A nanobody against a Polynucleobacter carrier domain

The surface that the nanobody covered on its target, a carrier domain-containing protein from Polynucleobacter, was mostly helical, with a nonpolar patch beside a run of charged side chains. All structures and binding outcomes described here were computed, and none came from an assay.

Target sequence: MLTFDNIISLIQDSLDGLYSASMIESKIQISDNTPLFGGQSNIDSMCFVALITDVEDGLCRSTGKDVFVVLSDIEELYPDSPVLTAGMLANYLVSLGND

Starting nanobody sequence: QVQLVESGGGLVQAGGSLRLSCAVSGRISSKSVLGWFRQAPGKEREFVATIVWSGGSTLYADSVKGRFTISRDTAKNMVFLQMNSLKIEDTALYYCAVLNRYYDSSSGRSYYKLYWGQGTQVTVSS

Residues are numbered sequentially along each chain, not by an antibody scheme. The nonpolar patch included target L18, M23, M46, V49 and A50, and the charged stretch held D54, D57 and R61. All substitutions were in the binder, and each candidate was made from the current lead and compared with it.

With T50V+Y112F, the binder was predicted to hold the target more avidly. In CDR2, V50 kept the threonine's contact with target M46 and added V49, putting a methyl in place of a hydroxyl on nonpolar ground. In CDR3, F112 still lay against target G17 and L18 but gave up A21 and a hydrogen bond to D54. Binder K31 also lost its salt bridge to target D57. Better nonpolar packing may have outweighed these losses, and the pair became the current lead.

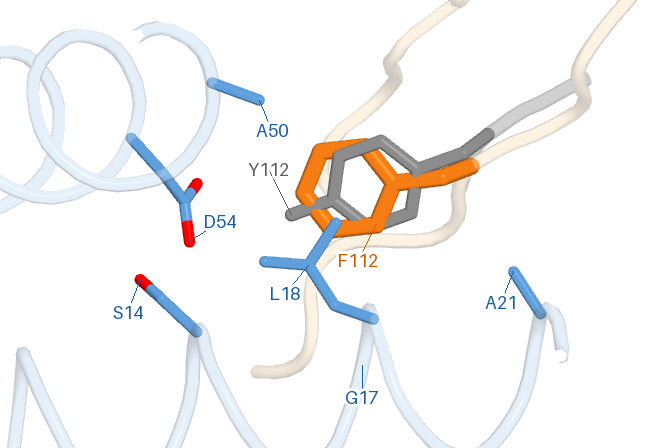
Y112F near target G17, L18 and D54, with the old side chain gray, the new one orange and target residues blue. The close-ups each come from a single predicted structure, whose polar contacts are dashed; the text follows the consensus of the predictions, so the two can differ.

The K31R+V33Y variant was predicted to lose much of its affinity, and no reliable pose emerged. These CDR1 positions had rested on target T53 and on M46, V49 and A50, respectively. A tyrosine was plausibly too large for the valine's place, though the arginine could also have contributed.

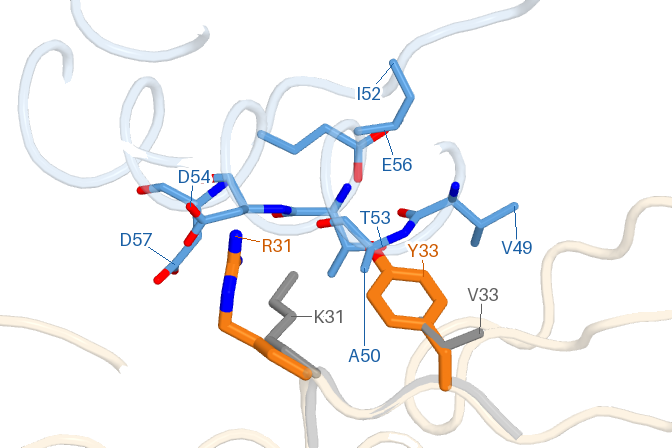
K31R+V33Y laid onto the lead's pose, near target V49, A50, T53 and D57.

For Y103R+F112L, the computed call was weaker binding. In CDR3, Y103 had lain against target R61, and arginine put a like charge there instead. L112 only grazed target L18, A21 and D54, and binder S110 lost its hydrogen bond to D54. Repulsion and poorer packing were both plausible costs.

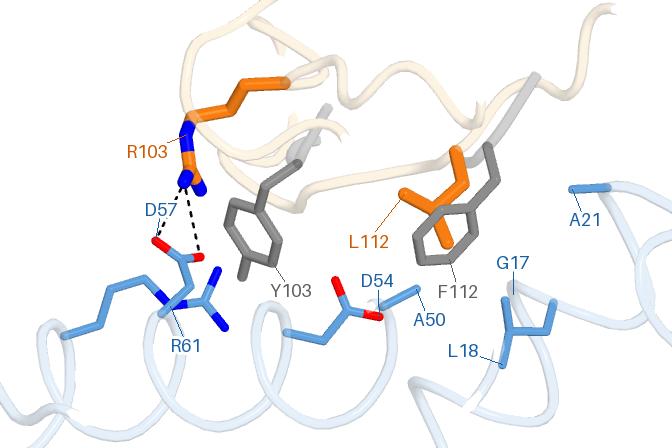
Y103R+F112L near target L18, D54 and R61.

With S110T+L114F, the binder was expected to bind less avidly, and its placement was uncertain. S110 had hydrogen-bonded to target D54, while L114, also in CDR3, had touched M23. Both replacements added bulk that may not have fitted.

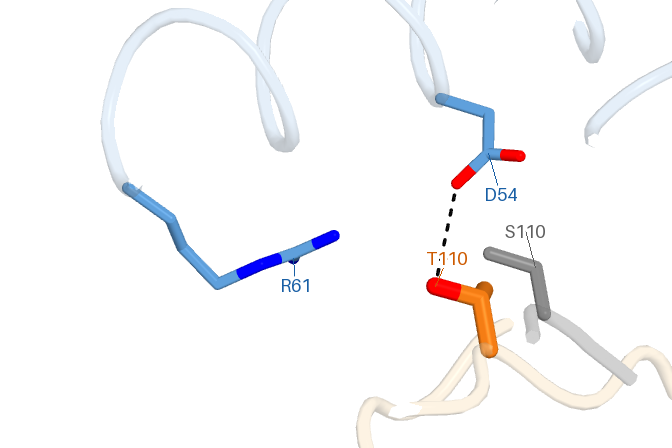
S110T near target D54 and R61.

The L99E+Y103F variant suffered a large predicted loss of affinity and had no dependable pose. L99, in CDR3, had sat against target M23 and M46, where a carboxylate would be poorly solvated. That seemed a likelier cause than removing a hydroxyl beside target R61.

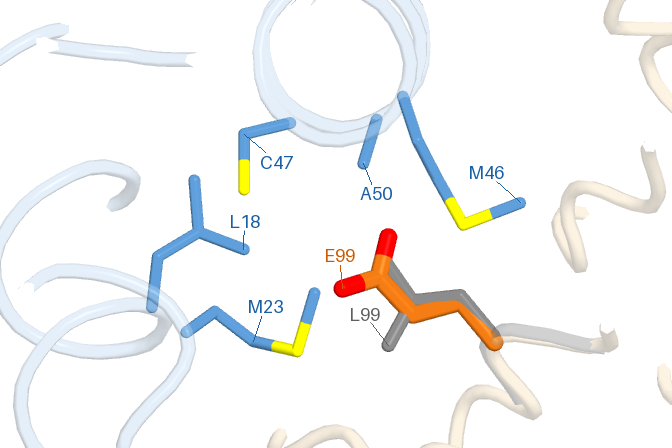
L99E laid onto the lead's pose, near target M23, M46 and A50.

For S110G+F112Y, predicted binding was down. Glycine gave up the serine's hydrogen bond to target D54. The restored tyrosine bonded to D54 and the backbone of A50 but left G17, and binder Y103 came away from target R61. The new hydrogen bonds apparently did not repay what was lost.

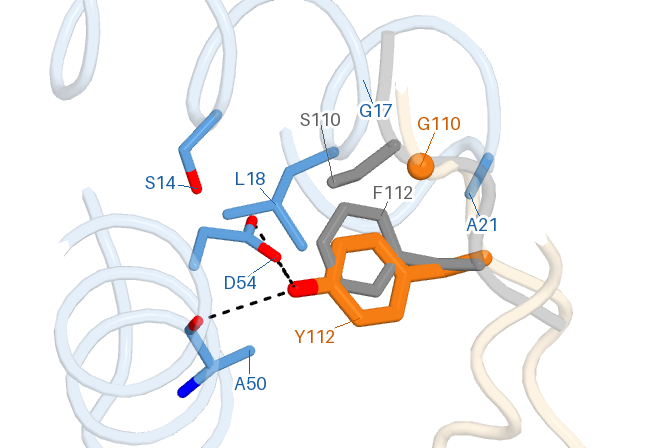
S110G+F112Y near target G17, L18, A50 and D54.

With K31R+S110D, the binder was predicted to bind far less avidly, and it could not be placed with confidence. Aspartate put a negative charge where serine had bonded to target D54, so repulsion was a reasonable suspect. Arginine in place of the lysine on target T53 had now appeared in two large setbacks, though never alone.

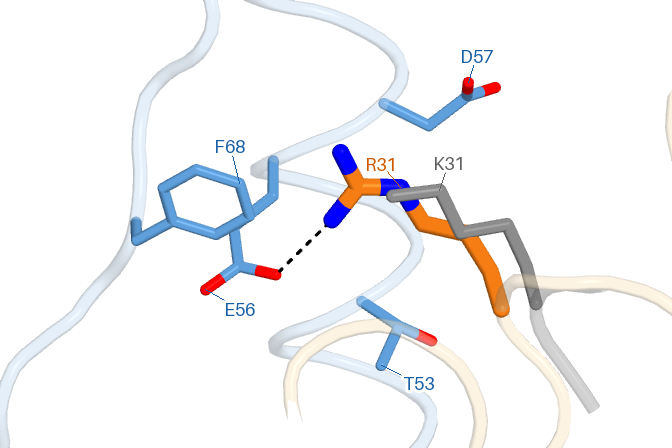
K31R near target T53, E56 and D57.

The V33L+R101N variant kept roughly the lead's predicted affinity. L33 covered target M46, V49 and A50 just as valine had. In CDR3, N101 traded the arginine's salt bridges with target D54 and D57 for a hydrogen bond to D54, but also removed a positive charge near R61. These effects may have cancelled, and the lead was retained.

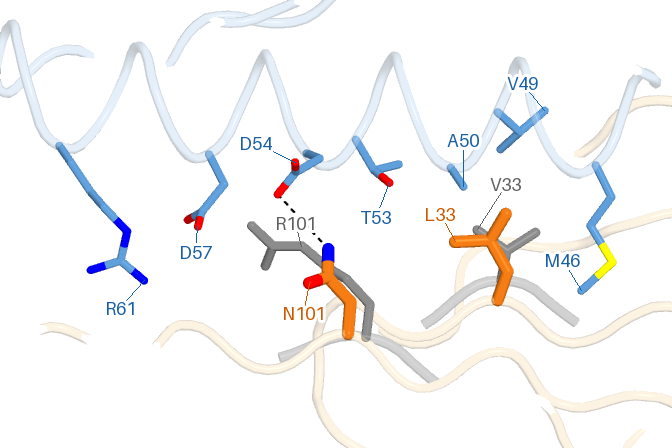
V33L+R101N near target M46, V49, D54, D57 and R61.

The computed call for Y103D+S110T was sharply weaker binding, with no trustworthy pose. Aspartate might have paired with target R61, but it removed the ring that lay there and added acid near D54 and D57. Threonine again replaced the serine bonded to D54, so the cost could not be assigned to either.

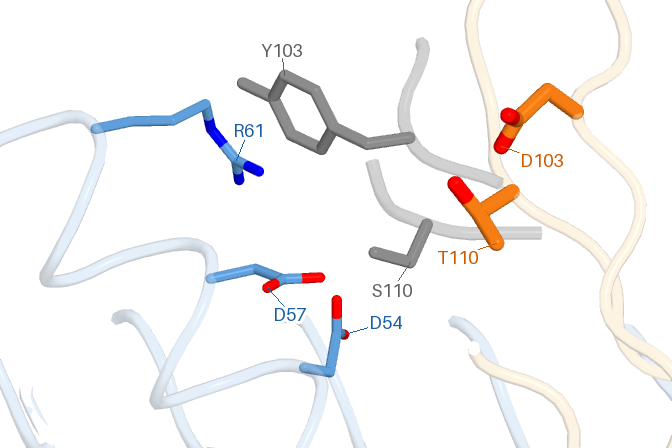
Y103D+S110T near target D54, D57 and R61.

With L34Y+G35S, the binder was predicted to bind far more avidly. Both CDR1 residues had only brushed target M46. S35 now packed against it, whereas Y34 made no lasting target contact. Binder L99 gained target A50 and binder L114 gained M46, although binder V50 lost M46 and K31 left target T53. Serine may have filled a small gap, and tyrosine may have acted through the nanobody's fold. The pair became the current lead.

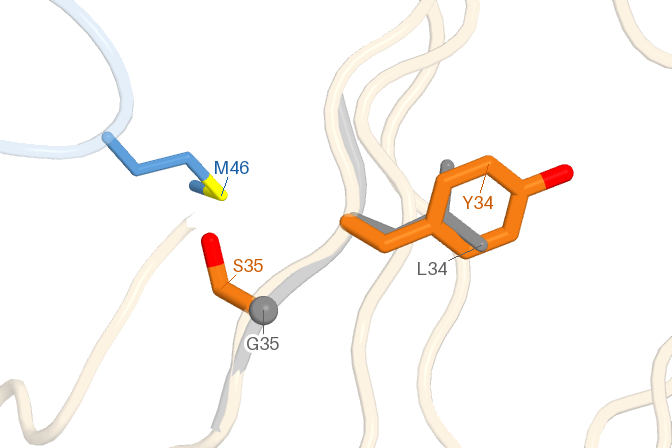
L34Y+G35S near target M46.

The L59V+Y103V variant was expected to lose a great deal of affinity. In CDR2, V59 kept the leucine's contacts with target F37 and V49 and added S45, but V103 no longer reached R61. Binder S35 and L99 also slipped off target M46 and A50, respectively. Losing the ring may have loosened the wider interface, despite a regained salt bridge from binder K31 to target D57.

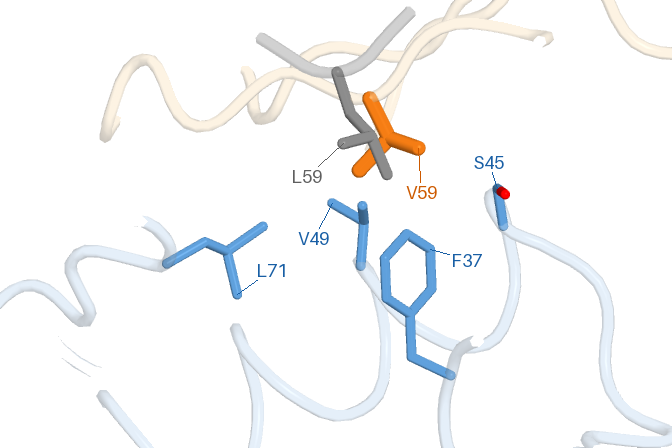
L59V near target F37, S45 and V49.

For V33Y+F112V, modelled binding fell steeply and no convincing pose was found. Tyrosine again probably crowded target V49 and A50, while valine was likely too short to span G17, L18 and D54 as the phenylalanine had.

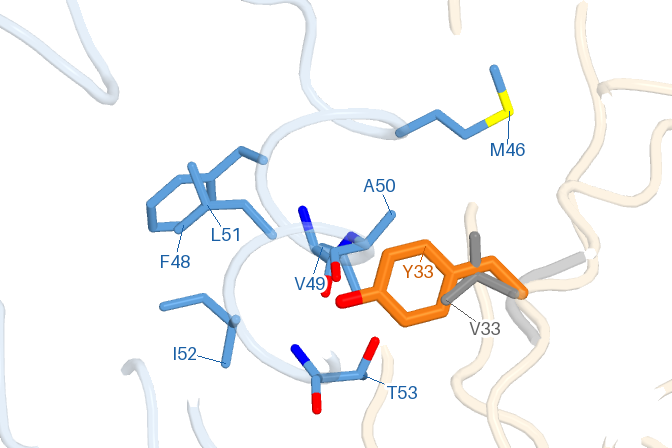
V33Y laid onto the lead's pose, near target M46, V49 and A50.

With S35G+F112Y, the binder was predicted to grip much less avidly. Glycine scarcely reached target M46, and the contacts of binder L99 with target A50 and binder L114 with M46 vanished. Y112 hydrogen-bonded to target D54 and touched A21 and A50, to no net benefit. Since Y34 was still present, this suggested a role for S35, although the change at 112 prevented a clean test.

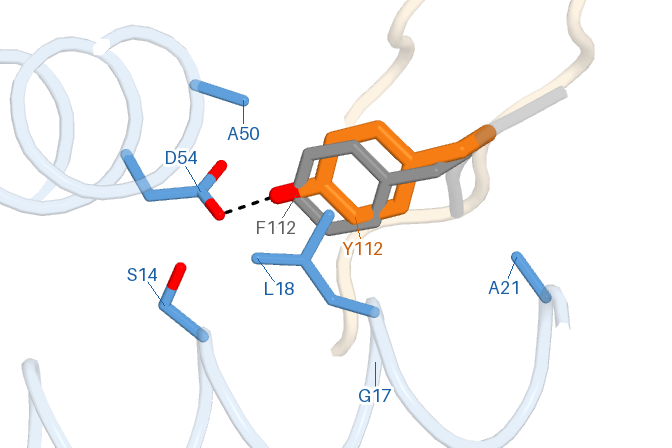
F112Y near target G17, L18, A21, A50 and D54.

The G55D+Y103F variant gained predicted affinity. F103 lay against target R61 as tyrosine had, while D55 in CDR2 brought a like charge close to target E56, where glycine had made no steady contact. These contacts did not explain the gain. The pair became the current lead, and its tolerance of F103 pointed to glutamate as the main trouble in L99E+Y103F.

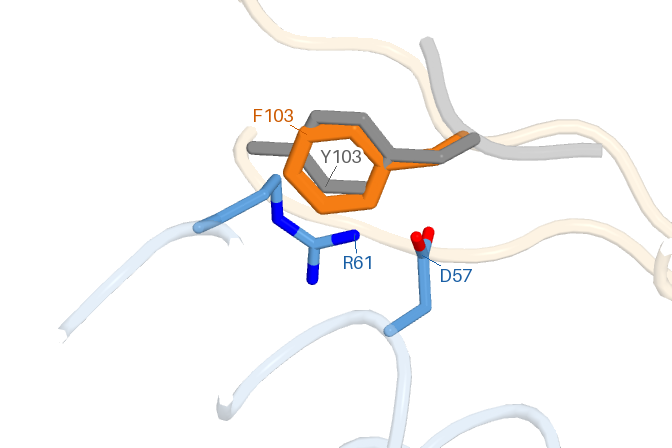
Y103F near target D57 and R61.

For S35T+L99M, computed binding was about level. T35 still met target M46, and M99 kept M23 and M46 while losing A50. Both sites seemed to accept similar chemistry at a modestly different size, and the lead stayed unchanged.

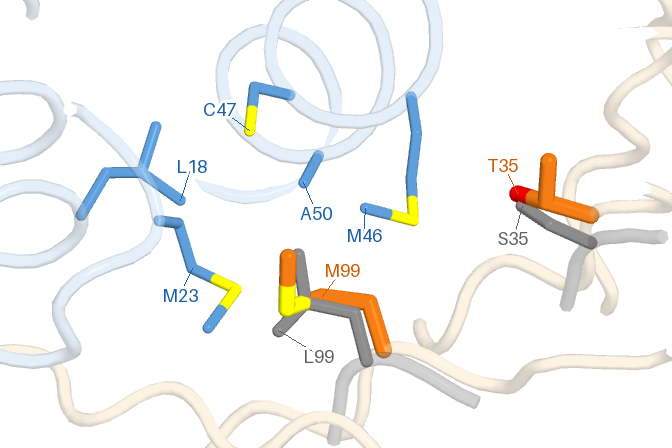
S35T+L99M near target M23, M46 and A50.

With T58I+L99R, the binder was expected to bind far less avidly, and no pose was reliable. T58 in CDR2 had only skimmed target L71, whereas L99 sat among M23, M46 and A50. Like glutamate, arginine probably paid heavily for burying a charge where leucine and methionine had been accommodated.

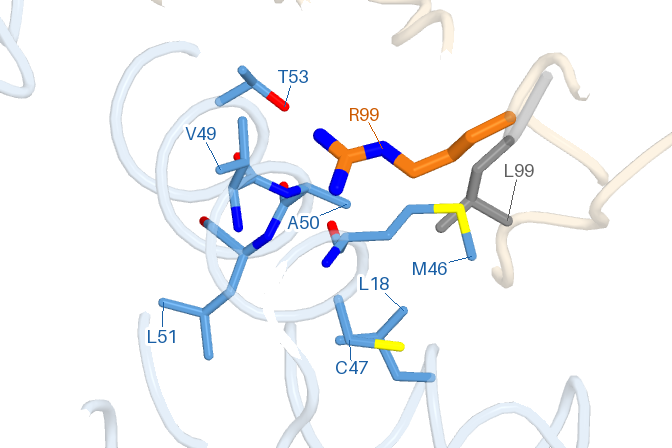
L99R laid onto the lead's pose, near target L18, M46 and A50.

The V33F+F103K variant showed a large predicted loss of affinity and no settled pose. Phenylalanine, like tyrosine, was probably too bulky against target V49 and A50. Lysine meanwhile replaced the ring beside target R61 with a like charge.

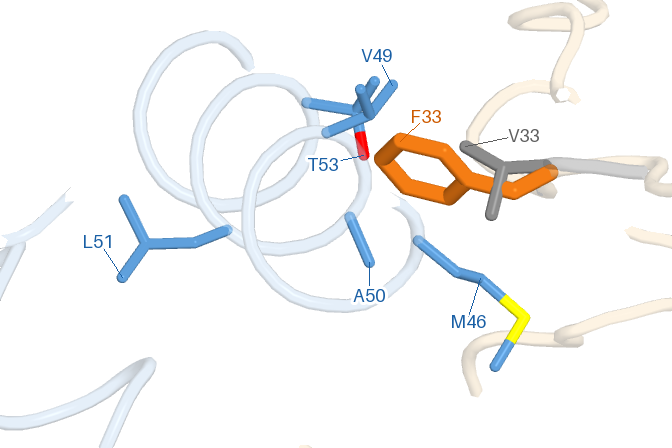
V33F laid onto the lead's pose, near target M46, V49 and A50.

The computed call for F103S+F112L was much weaker binding, without a credible pose. The pair removed two CDR3 rings, one from target R61 and one from G17, L18 and D54. The smaller side chains presumably could not cover those surfaces.

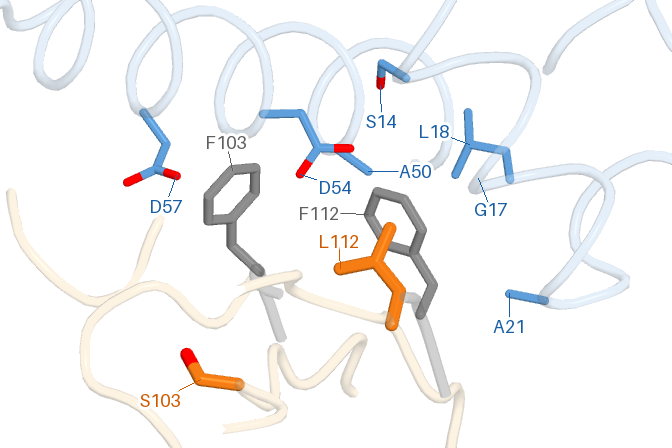
F103S+F112L near target G17, L18, D54 and D57.

With T58M+L59N, the binder was predicted to bind far less avidly, and its position was again uncertain. Asparagine put a polar amide where leucine had covered target F37 and V49, a likely mismatch. Methionine at the edge near target L71 could also have contributed, as both replacements of T58 accompanied large losses.

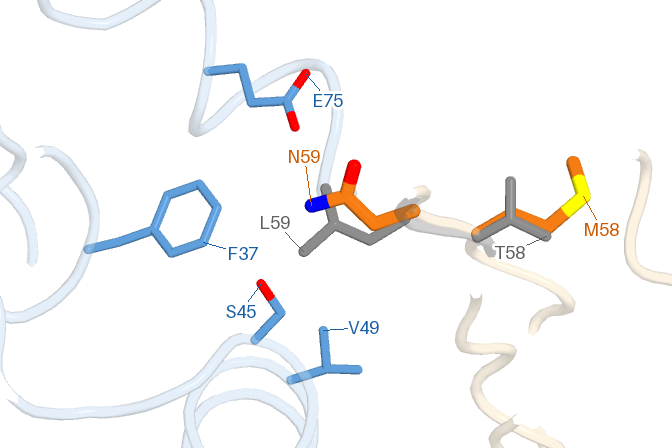
T58M+L59N laid onto the lead's pose, near target F37, S45 and V49.

The best design overall carried L34Y+G35S+T50V+G55D+Y103F+Y112F. It was predicted to bind far better than the starting nanobody, with a confidently modelled interface.

Final nanobody sequence: QVQLVESGGGLVQAGGSLRLSCAVSGRISSKSVYSWFRQAPGKEREFVAVIVWSDGSTLYADSVKGRFTISRDTAKNMVFLQMNSLKIEDTALYYCAVLNRYFDSSSGRSYFKLYWGQGTQVTVSS

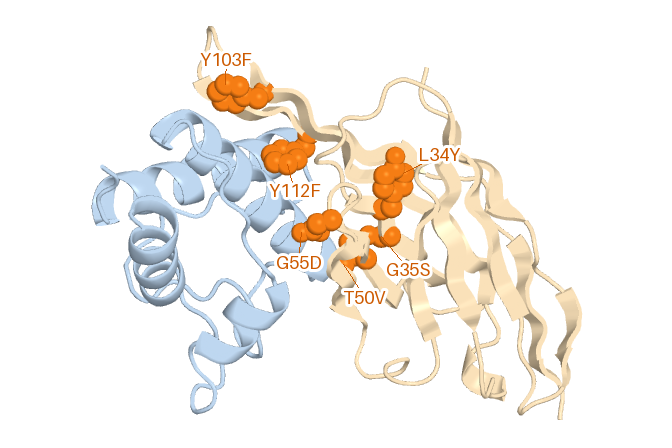
The final complex, with the target pale blue, the binder pale orange and the side chains that differ from the start as orange spheres.

The predictions favored close, uncharged packing over target M23, M46, V49 and A50. On the binder, that meant valine or leucine at 33, serine or threonine at 35, valine at 50, and leucine or methionine at 99. Leucines at 59 and 114 completed the cover, reaching target F37 and M23, respectively.

Along the rest of the surface, they favored an aromatic ring at binder 103 against target R61, phenylalanine at 112 over target G17 and L18, and serine at 110 bonded to target D54. Binder R101 paired with target D54 and D57, though a candidate with asparagine there held level, and binder K31 finally paired with target E56.

The changes to avoid were rings at binder 33, charges at 99, a polar residue at 59, small or charged residues at 103, smaller aliphatic residues at 112, and departures from serine at 110. Because substitutions always came in pairs, these preferences remained inferences. Taken together, they suggested that fit and nonpolar coverage counted for more on this target than added hydrogen bonds.